Target, a gammaproteobacterial nucleoside diphosphate kinase regulator (possibly one domain of it): MNLEPEIFICETDYDQLNSFLSRQASNQDIHLLMAELDRAEIIPTNEMPDNVVRMYSEVTFTVSTTGKTFSAQLVYPNEVSSRDTISILSPVGSALLGLSVGQSIEWPLSIDRRTLVKIENVNNSHIDK

Starting binder, a nanobody of 125 residues: QVQLVESGGGSVQAGGSLRLSCAASGNIRDFYAIGWFRQGPGKEREGVASINNFLGMLYYTDSVKGRFTISQDNAKNTIYLQMNSLKPEDTAMYFCAGTRDDDADELDPDDYAYWGRGTQVTVSS

Structure prediction before any mutation:
Amino acid sequence: MNLEPEIFICETDYDQLNSFLSRQASNQDIHLLMAELDRAEIIPTNEMPDNVVRMYSEVTFTVSTTGKTFSAQLVYPNEVSSRDTISILSPVGSALLGLSVGQSIEWPLSIDRRTLVKIENVNNSHIDK
Amino acid sequence: QVQLVESGGGSVQAGGSLRLSCAASGNIRDFYAIGWFRQGPGKEREGVASINNFLGMLYYTDSVKGRFTISQDNAKNTIYLQMNSLKPEDTAMYFCAGTRDDDADELDPDDYAYWGRGTQVTVSS
């Protein structure tokens, strides 16, 4: 019943994401990410909790409809590599940003099907403060 | 009721290139995954390349990595397979397929329910 859970975005990510979005072509689907940035609580980067998804977080999450668990690093689209990366512009990538371990968010699988994405783990140890 | 129609197959010498197209009658974004499969002479059908629409990830079987590129044009409701550096071993009937099963393995043909009729690719030495 928490369809729009509280999300936290550090100032560094907020600035970089806005710069990235300002450069996107008008035909890119950025509306979900823009809406999340608009509702997020923006906090100083040095005050970000270790358990919150940031850009470049290594995130483990579960999709409730299948029970499948995935692990990947959240990146900008030009940084997507073979495996183990998820673009911030992908449906699941947009959903993850700013969530904490243990939180879930309802997200579309397709036009007529929805699922819950639950954050199981976040590893931010490789990210500079 | 979604129909998938492949085109672009043909004969080419080894080292050559071909581009396959798959047009869908329904919205390809409604599939959890959509991709290309092939069946060579005397072989079982195998996954080649696919797109997972939910994760935004691309999947390739090892034998085609670096040579084949899958892409999607949502405006034309079409997926493509660019096949470069073709080898005789790539000779097969190529199929476009989609699945709405979010429990699917992206390269397992048994997890796909929507299939095209196929287009033949023949690579001669």
């Amino acid at each position: 019943m928490n369809l729009e859970p509280e999300i936290f975005i550090c100032e560094t990510d907020y600035d970089q994401l806005n710069s990235f979005l300002s450069r996107q072509a008008s035909n890119q689907d950025i509306h979900l990410l823009m809406a999340e940035l608009d509702r997020a609580e923006i906090i100083p980067t040095n005050e970000m909790p270790d358990n919150v998804v940031r850009m470049y977080s290594e995130v483990t999450f579960t999709v409730s409809t299948t029970g499948k668990t995935f692990s990947a690093q959240l990146v900008y689209p030009n940084e997507v590599s073979s495996r183990d990366t998820i673009s911030i512009l992908s449906p699941v990538g947009s959903a993850l940003l700013g969530l904490s371990v243990g939180q879930s968010i309802e997200w579309p699988l397709s036009i007529d099907r929805r699922t819950l994405v639950k954050i199981e783990n976040v590893n931010n140890s490789h990210i500079d403060k | 009721q979604v129909q998938l129609v492949e085109s672009g197959g043909g004969s080419v010498q080894a080292g050559g290139s071909l581009r396959l197209s798959c047009a869908a009658s329904g919205n390809i974004r409604d599939f959890y995954a959509i991709g290309w499969f092939r069946q060579g002479p005397g072989k079982e059908r195998e996954g080649v390349a696919s797109i997972n629409n939910f994760l935004g990830m691309l999947y390739y079987t090892d034998s085609v990595k670096g040579r084949f590129t899958i892409s999607q044009d949502n405006a034309k409701n079409t997926i493509y397979l660019q096949m470069n550096s073709l080898k005789p071993e790539d000779t097969a009937m190529y199929f476009c397929a989609g699945t709405r099963d979010d429990d699917a393995d992206e390269l397992d043909p048994d997890d796909y329910a929507y299939w095209g009729r196929g287009t033949q690719v023949t690579v001669s030495s």

The site on the target includes strand residues F61, V63, K68, F70, T85, I86, L109, S110 and R113, helical residues D29, T65, T66, P91 and V92, and loop residues R83, S90 and D112. All three CDR loops of the binder reach it. Numbering runs sequentially along each chain, without an antibody scheme.

All structures and outcomes here are computed by a structure prediction model, and real binding may differ. Each round changes binder residues in the template, the best design so far, and is compared with that template.

Problem 1. Binder L55, in CDR2, rests against target F61 and F70. What does L55F do?

Solution. The change is predicted to weaken binding. The model cannot place the binder reliably, so there are no new contacts to explain why. The starting design remains the template.

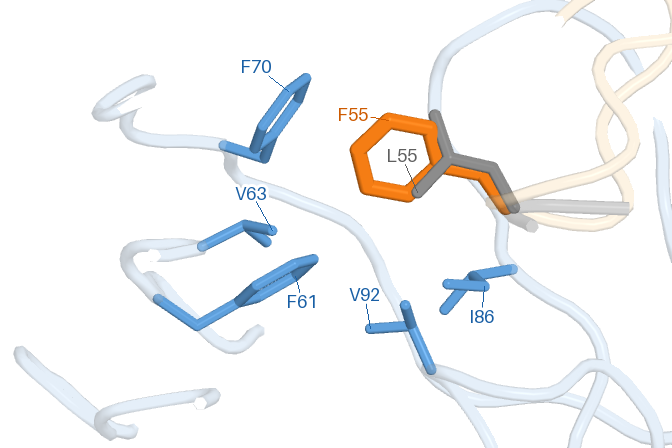
L55F beside target F61, F70 and V92, with the old side chain gray, the new one orange and target residues blue. Each close-up shows one of several predicted models, with close polar atoms joined by dashes; a bond that most other predictions lack is treated as absent in the text.

Problem 2. Neighboring G56 only grazes target S90, while L55 lies on F61 and F70. How does L55F/G56R fare?

Solution. The pair is inferior by the score, again without a dependable pose. L55F alone already scores below the template, so the arginine's own effect is unclear.

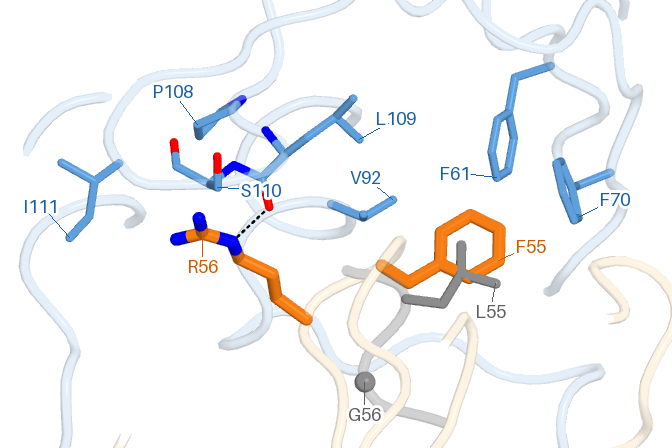
L55F/G56R with target F61, F70, V92 and L109.

Problem 3. M57, in CDR2, lightly brushes target D84, T85 and I86. R100, in CDR3, has a backbone hydrogen bond to target R113. What follows from M57W/R100K?

Solution. Predicted binding is much stronger, and this design becomes the template. W57 packs against target F70, R83 and I86 and hydrogen-bonds to the backbone of T85. K100 keeps the bond to R113, and binder D103 gains contact with target T66. Tryptophan offers a broad ring and an NH donor, which plausibly suit this mixed surface, though the two changes are not tested apart.

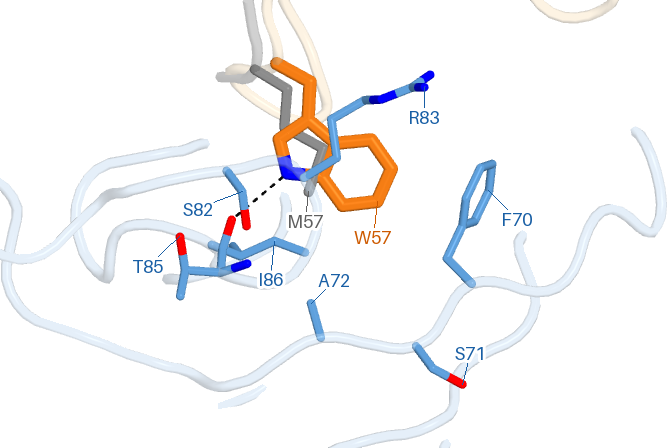
M57W among target F70, R83, T85 and I86.

Problem 4. W57 holds the contacts just described. D102, in CDR3, hydrogen-bonds to target T65 and touches T66 and L109. What is the effect of W57F/D102L?

Solution. The design is far inferior by the score, and its placement is uncertain. Neither new side chain can form a hydrogen bond, which may matter at either position.

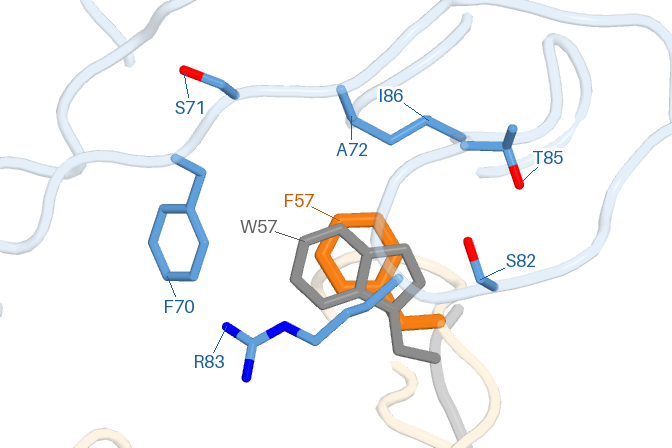
W57F near target F70, R83, T85 and I86.

Problem 5. Y59, in CDR2, lies against target R83, and D101, in CDR3, hardly reaches R113. How does Y59P/D101N compare?

Solution. Predicted binding is much weaker, with no trustworthy pose. Proline removes the ring that meets R83 and restricts the backbone, while asparagine removes a negative charge near R113. Either could contribute.

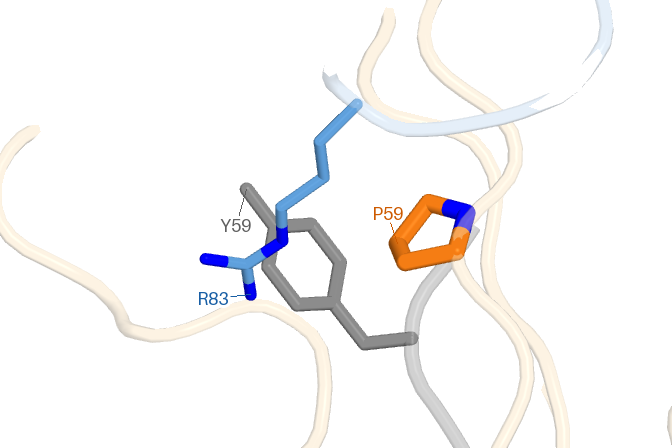
Y59P next to target R83.

Problem 6. Y32, in CDR1, packs against target L109, and Y59 against R83. What happens with Y32H/Y59L?

Solution. The pair is predicted to weaken binding greatly, and the model settles on no clear arrangement. An aromatic face can stack against arginine, so losing Y59 is a possible cause, but H32 may share responsibility.

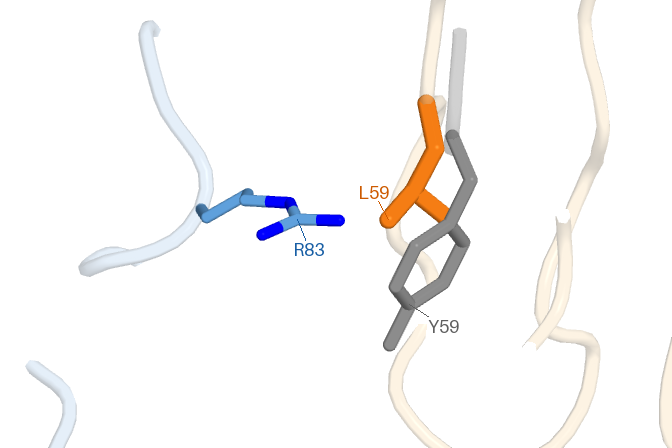
Y59L alongside target R83.

Problem 7. L55 contacts target F61 and F70, while D103, in CDR3, touches T66 and forms a salt bridge with K68. What does L55I/D103P yield?

Solution. It is inferior by the score. I55 meets target F70, I86 and V92 but leaves F61, and P103 has only a backbone hydrogen bond to K68. Binder W57 loses I86 and D102 loses L109. New contacts, including hydrogen bonds from binder D30 to S110 and from the L58 backbone to R83, apparently do not compensate.

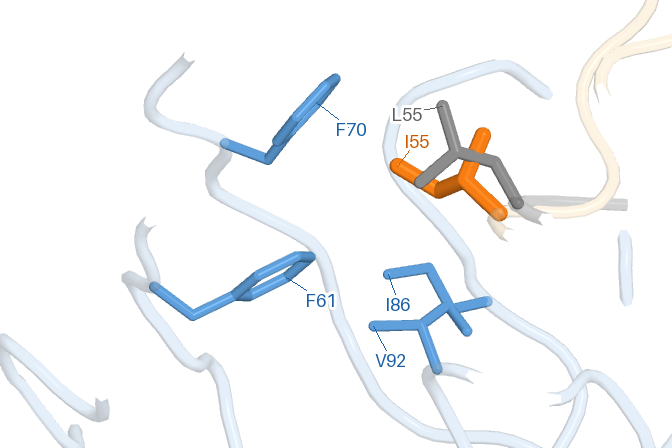
L55I amid target F61, F70, I86 and V92.

Problem 8. Binder R29, in CDR1, leans on target I111, and A104, in CDR3, skims K68. Where does R29Q/A104M leave the design?

Solution. Predicted binding is essentially unchanged, and the template stays. Q29 has no consistent partner, while M104 makes a backbone hydrogen bond to K68. Binder F54 adds packing on target W107 and V117, but D102 loses its bond to T65 and D103 its salt bridge. Gains and losses may cancel.

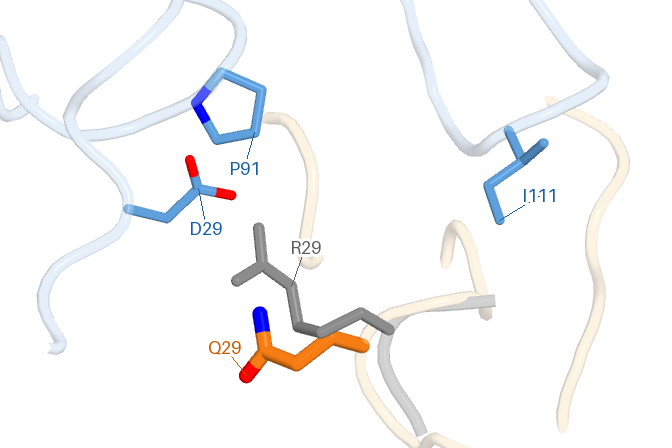
R29Q with target D29, P91 and I111.

Problem 9. F54, in CDR2, packs against target V63, P91, V92, L109 and T115, and its backbone hydrogen-bonds to that of V92. What does F54D do?

Solution. The change is predicted to strengthen binding and enters the template. D54 keeps the backbone bond and the L109 contact, and forms a salt bridge with target R113. Binder R29 and D30 gain backbone hydrogen bonds to R113, and D30 also bonds to S110. The Y32 contact with L109, the W57 contact with I86 and the D102 bond to T65 disappear. Pairing with the arginine and engaging CDR1 seem to be worth more than the lost packing.

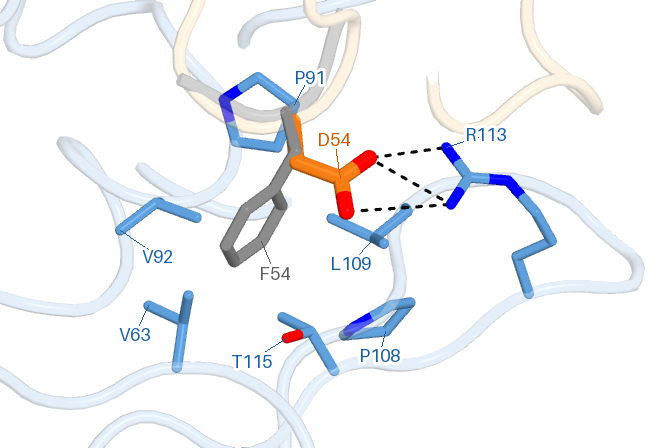
F54D beside target V63, V92, L109 and R113.

Problem 10. L55 now touches target F61, F70 and V92, and D102 has a backbone hydrogen bond to K68. How does L55F/D102T fare?

Solution. It is superior by the score and becomes the template. F55 contacts target F61, V63, F70, I86 and V92. T102 hydrogen-bonds to the backbone of T65 and packs on T66, which binder Y32 now also reaches. Binder D103 and A104 lose their respective contacts with T66 and K68.

L55F alone was inferior in round 1, so context seems to matter. Removing the ring at 54 may have made room for one at 55, as both reach V63 and V92. However, W57 and K100 are also new since then, and T102 could account for the gain.

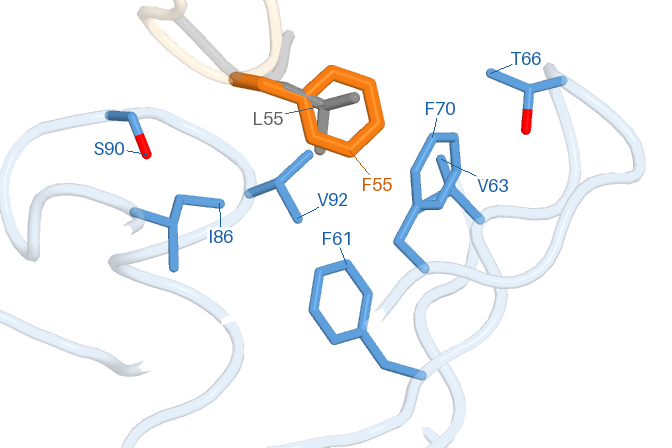
L55F within reach of target F61, V63, F70, I86 and V92.

Problem 11. Binder D30, in CDR1, hydrogen-bonds to target S110 and sits near the like charge of D112. What comes of D30S?

Solution. The score is about level, so D30 stays. S30 makes a backbone hydrogen bond to target R113. Relief from repulsion may offset the loss of the S110 bond.

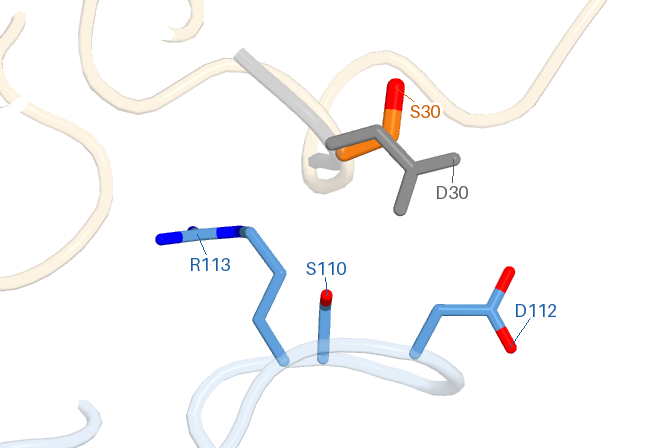
D30S near target S110, D112 and R113.

Problem 12. D54 engages target V92, L109 and R113, while W57 packs on F70 and R83 and bonds to T85. What is expected of D54W/W57M?

Solution. Predicted binding is far weaker, and no reliable pose emerges. The pair removes both the charge that meets R113 and the ring that bonds to T85, and their shares cannot be separated.

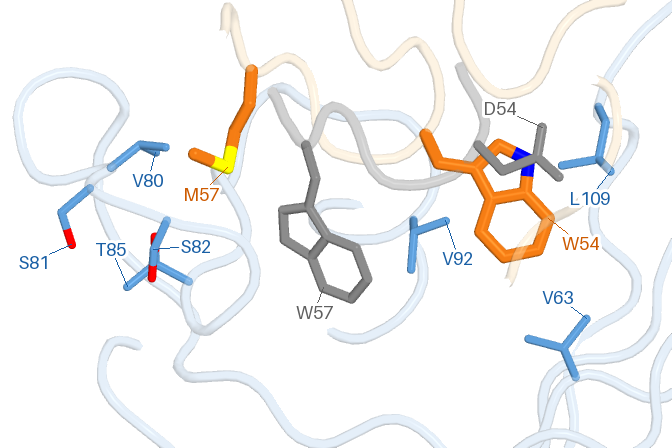
D54W/W57M with target V63, T85, V92 and L109.

Problem 13. Binder R29 now forms a salt bridge with target D29 and a backbone hydrogen bond to R113. D54 pairs with R113 and meets V92 and L109. How does R29F/D54V compare?

Solution. It is far inferior by the score. F29 only brushes target L109 and S110. V54 retains the backbone bond to V92 and packs on V92 and L109. Both salt bridges are gone, suggesting that hydrophobic contact is a poor substitute for charge pairing here.

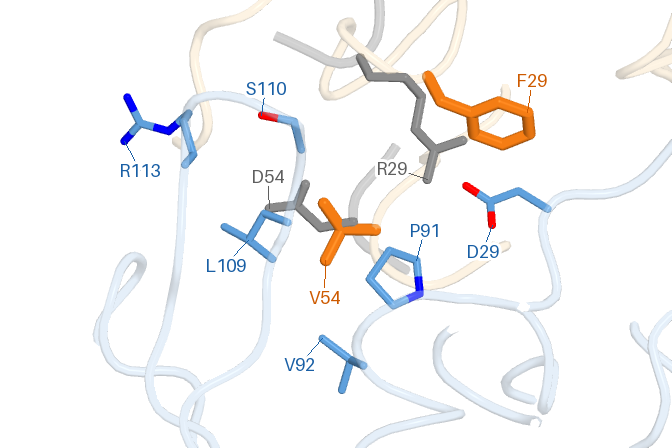
R29F/D54V among target D29, V92, L109 and R113.

Problem 14. T102 bonds to the target T65 backbone and touches T66, and D54 meets V92, L109 and R113. What does D54F/T102L do?

Solution. The pair is predicted to weaken binding sharply, leaving the pose unresolved. Phenylalanine at 54 undoes the change of round 9 and might crowd F55, while leucine lacks threonine's hydroxyl.

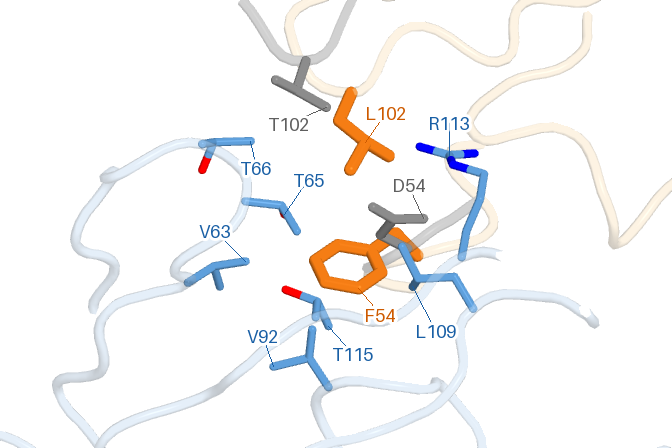
D54F/T102L beside target T65, T66, V92 and R113.

Problem 15. F55 sits among target F61, V63, F70, I86 and V92, next to the D54 salt bridge with R113. What follows from D54N/F55I?

Solution. Predicted binding is much weaker, with no convincing placement. Asparagine has nearly the shape of aspartate without its charge, and isoleucine is smaller than phenylalanine. Either loss could be responsible.

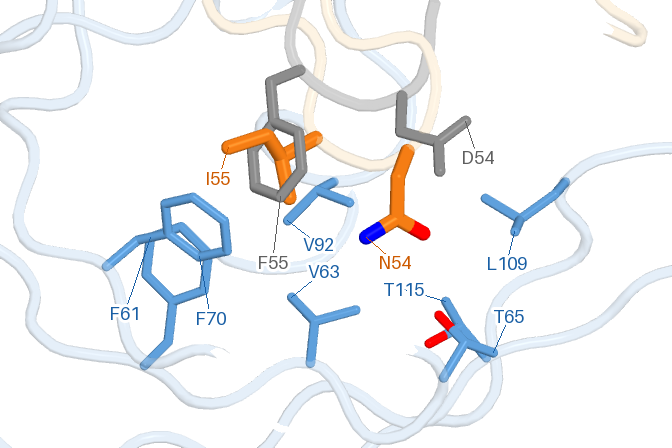
D54N/F55I with target F61, V63, F70 and V92.

Problem 16. F55 covers that same nonpolar patch, and W57 contacts target F70, R83 and T85. How does F55L/W57M fare?

Solution. The design is far inferior by the score, and the binder shifts. L55 touches target F70 and V92 and makes a backbone hydrogen bond to S90, but misses F61, V63 and I86. M57 meets F70 and I86 without bonding to T85. Binder R29 and D30 lose their hydrogen bonds to R113 and S110, despite added contacts at L58 and A104. The rings may together hold the binder in a position that lets CDR1 engage.

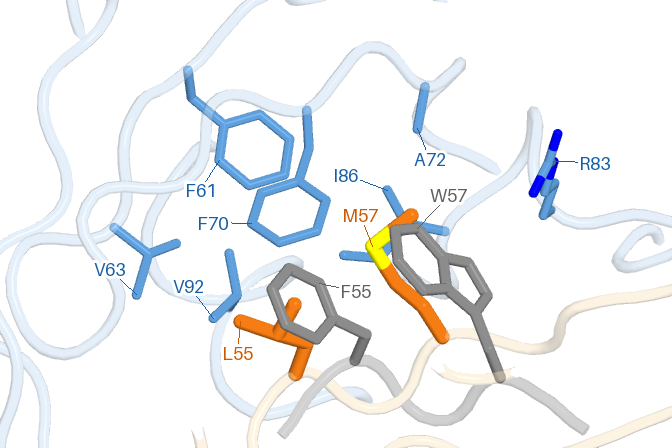
F55L/W57M amid target F61, F70, R83, I86 and V92.

Problem 17. F55 packs on target F61, V63, F70, I86 and V92, and Y59 on R83. What is the effect of F55L/Y59F?

Solution. The pair is predicted to weaken binding greatly, and the pose is uncertain. Reduced packing at 55 is a plausible cause, but the missing tyrosine hydroxyl may also count.

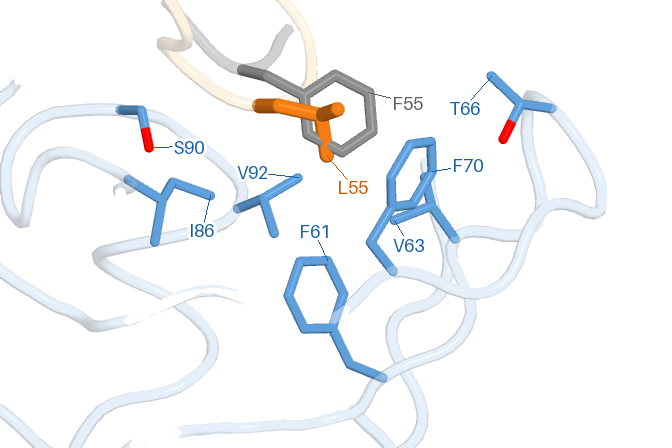
F55L near target F61, V63, F70, I86 and V92.

The best design overall is that of round 10, carrying F54D/L55F/M57W/R100K/D102T. It is far superior to the start by the score, and its interface is predicted with confidence.

Final binder: QVQLVESGGGSVQAGGSLRLSCAASGNIRDFYAIGWFRQGPGKEREGVASINNDFGWLYYTDSVKGRFTISQDNAKNTIYLQMNSLKPEDTAMYFCAGTKDTDADELDPDDYAYWGRGTQVTVSS

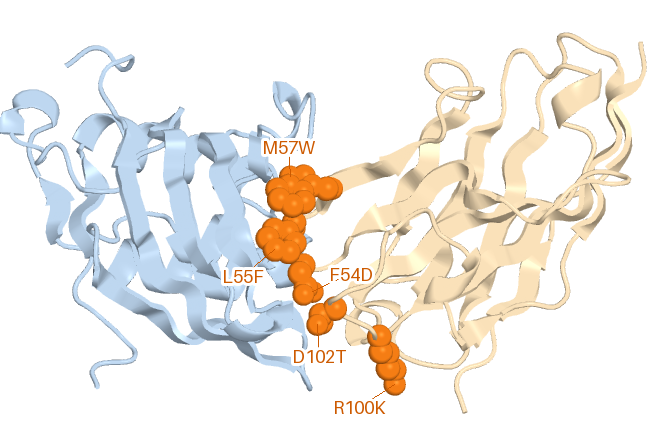
The final complex, with the target pale blue, the binder pale orange and side chains that differ from the start as orange spheres.

The predictions favor an interface centered on CDR2. Binder position 54 prefers aspartate, paired with target R113, and this is the one gain traced to a single change. In that setting, phenylalanine at 55 covers target F61, V63, F70, I86 and V92. Tryptophan at 57 spans F70 and R83 and bonds to the T85 backbone. Tyrosine at 59 is best kept against R83, although its replacements all come with other changes.

Around this center, the predictions favor a small polar residue at 102, with threonine meeting target T65 and T66, and arginine at 29 facing target D29. Position 30 accepts aspartate or serine. They disfavor designs with an uncharged residue at 54, a smaller side chain at 57, leucine at 102, or phenylalanines at both 54 and 55. Most of this evidence comes from paired changes, so it speaks more firmly about combinations than about individual residues.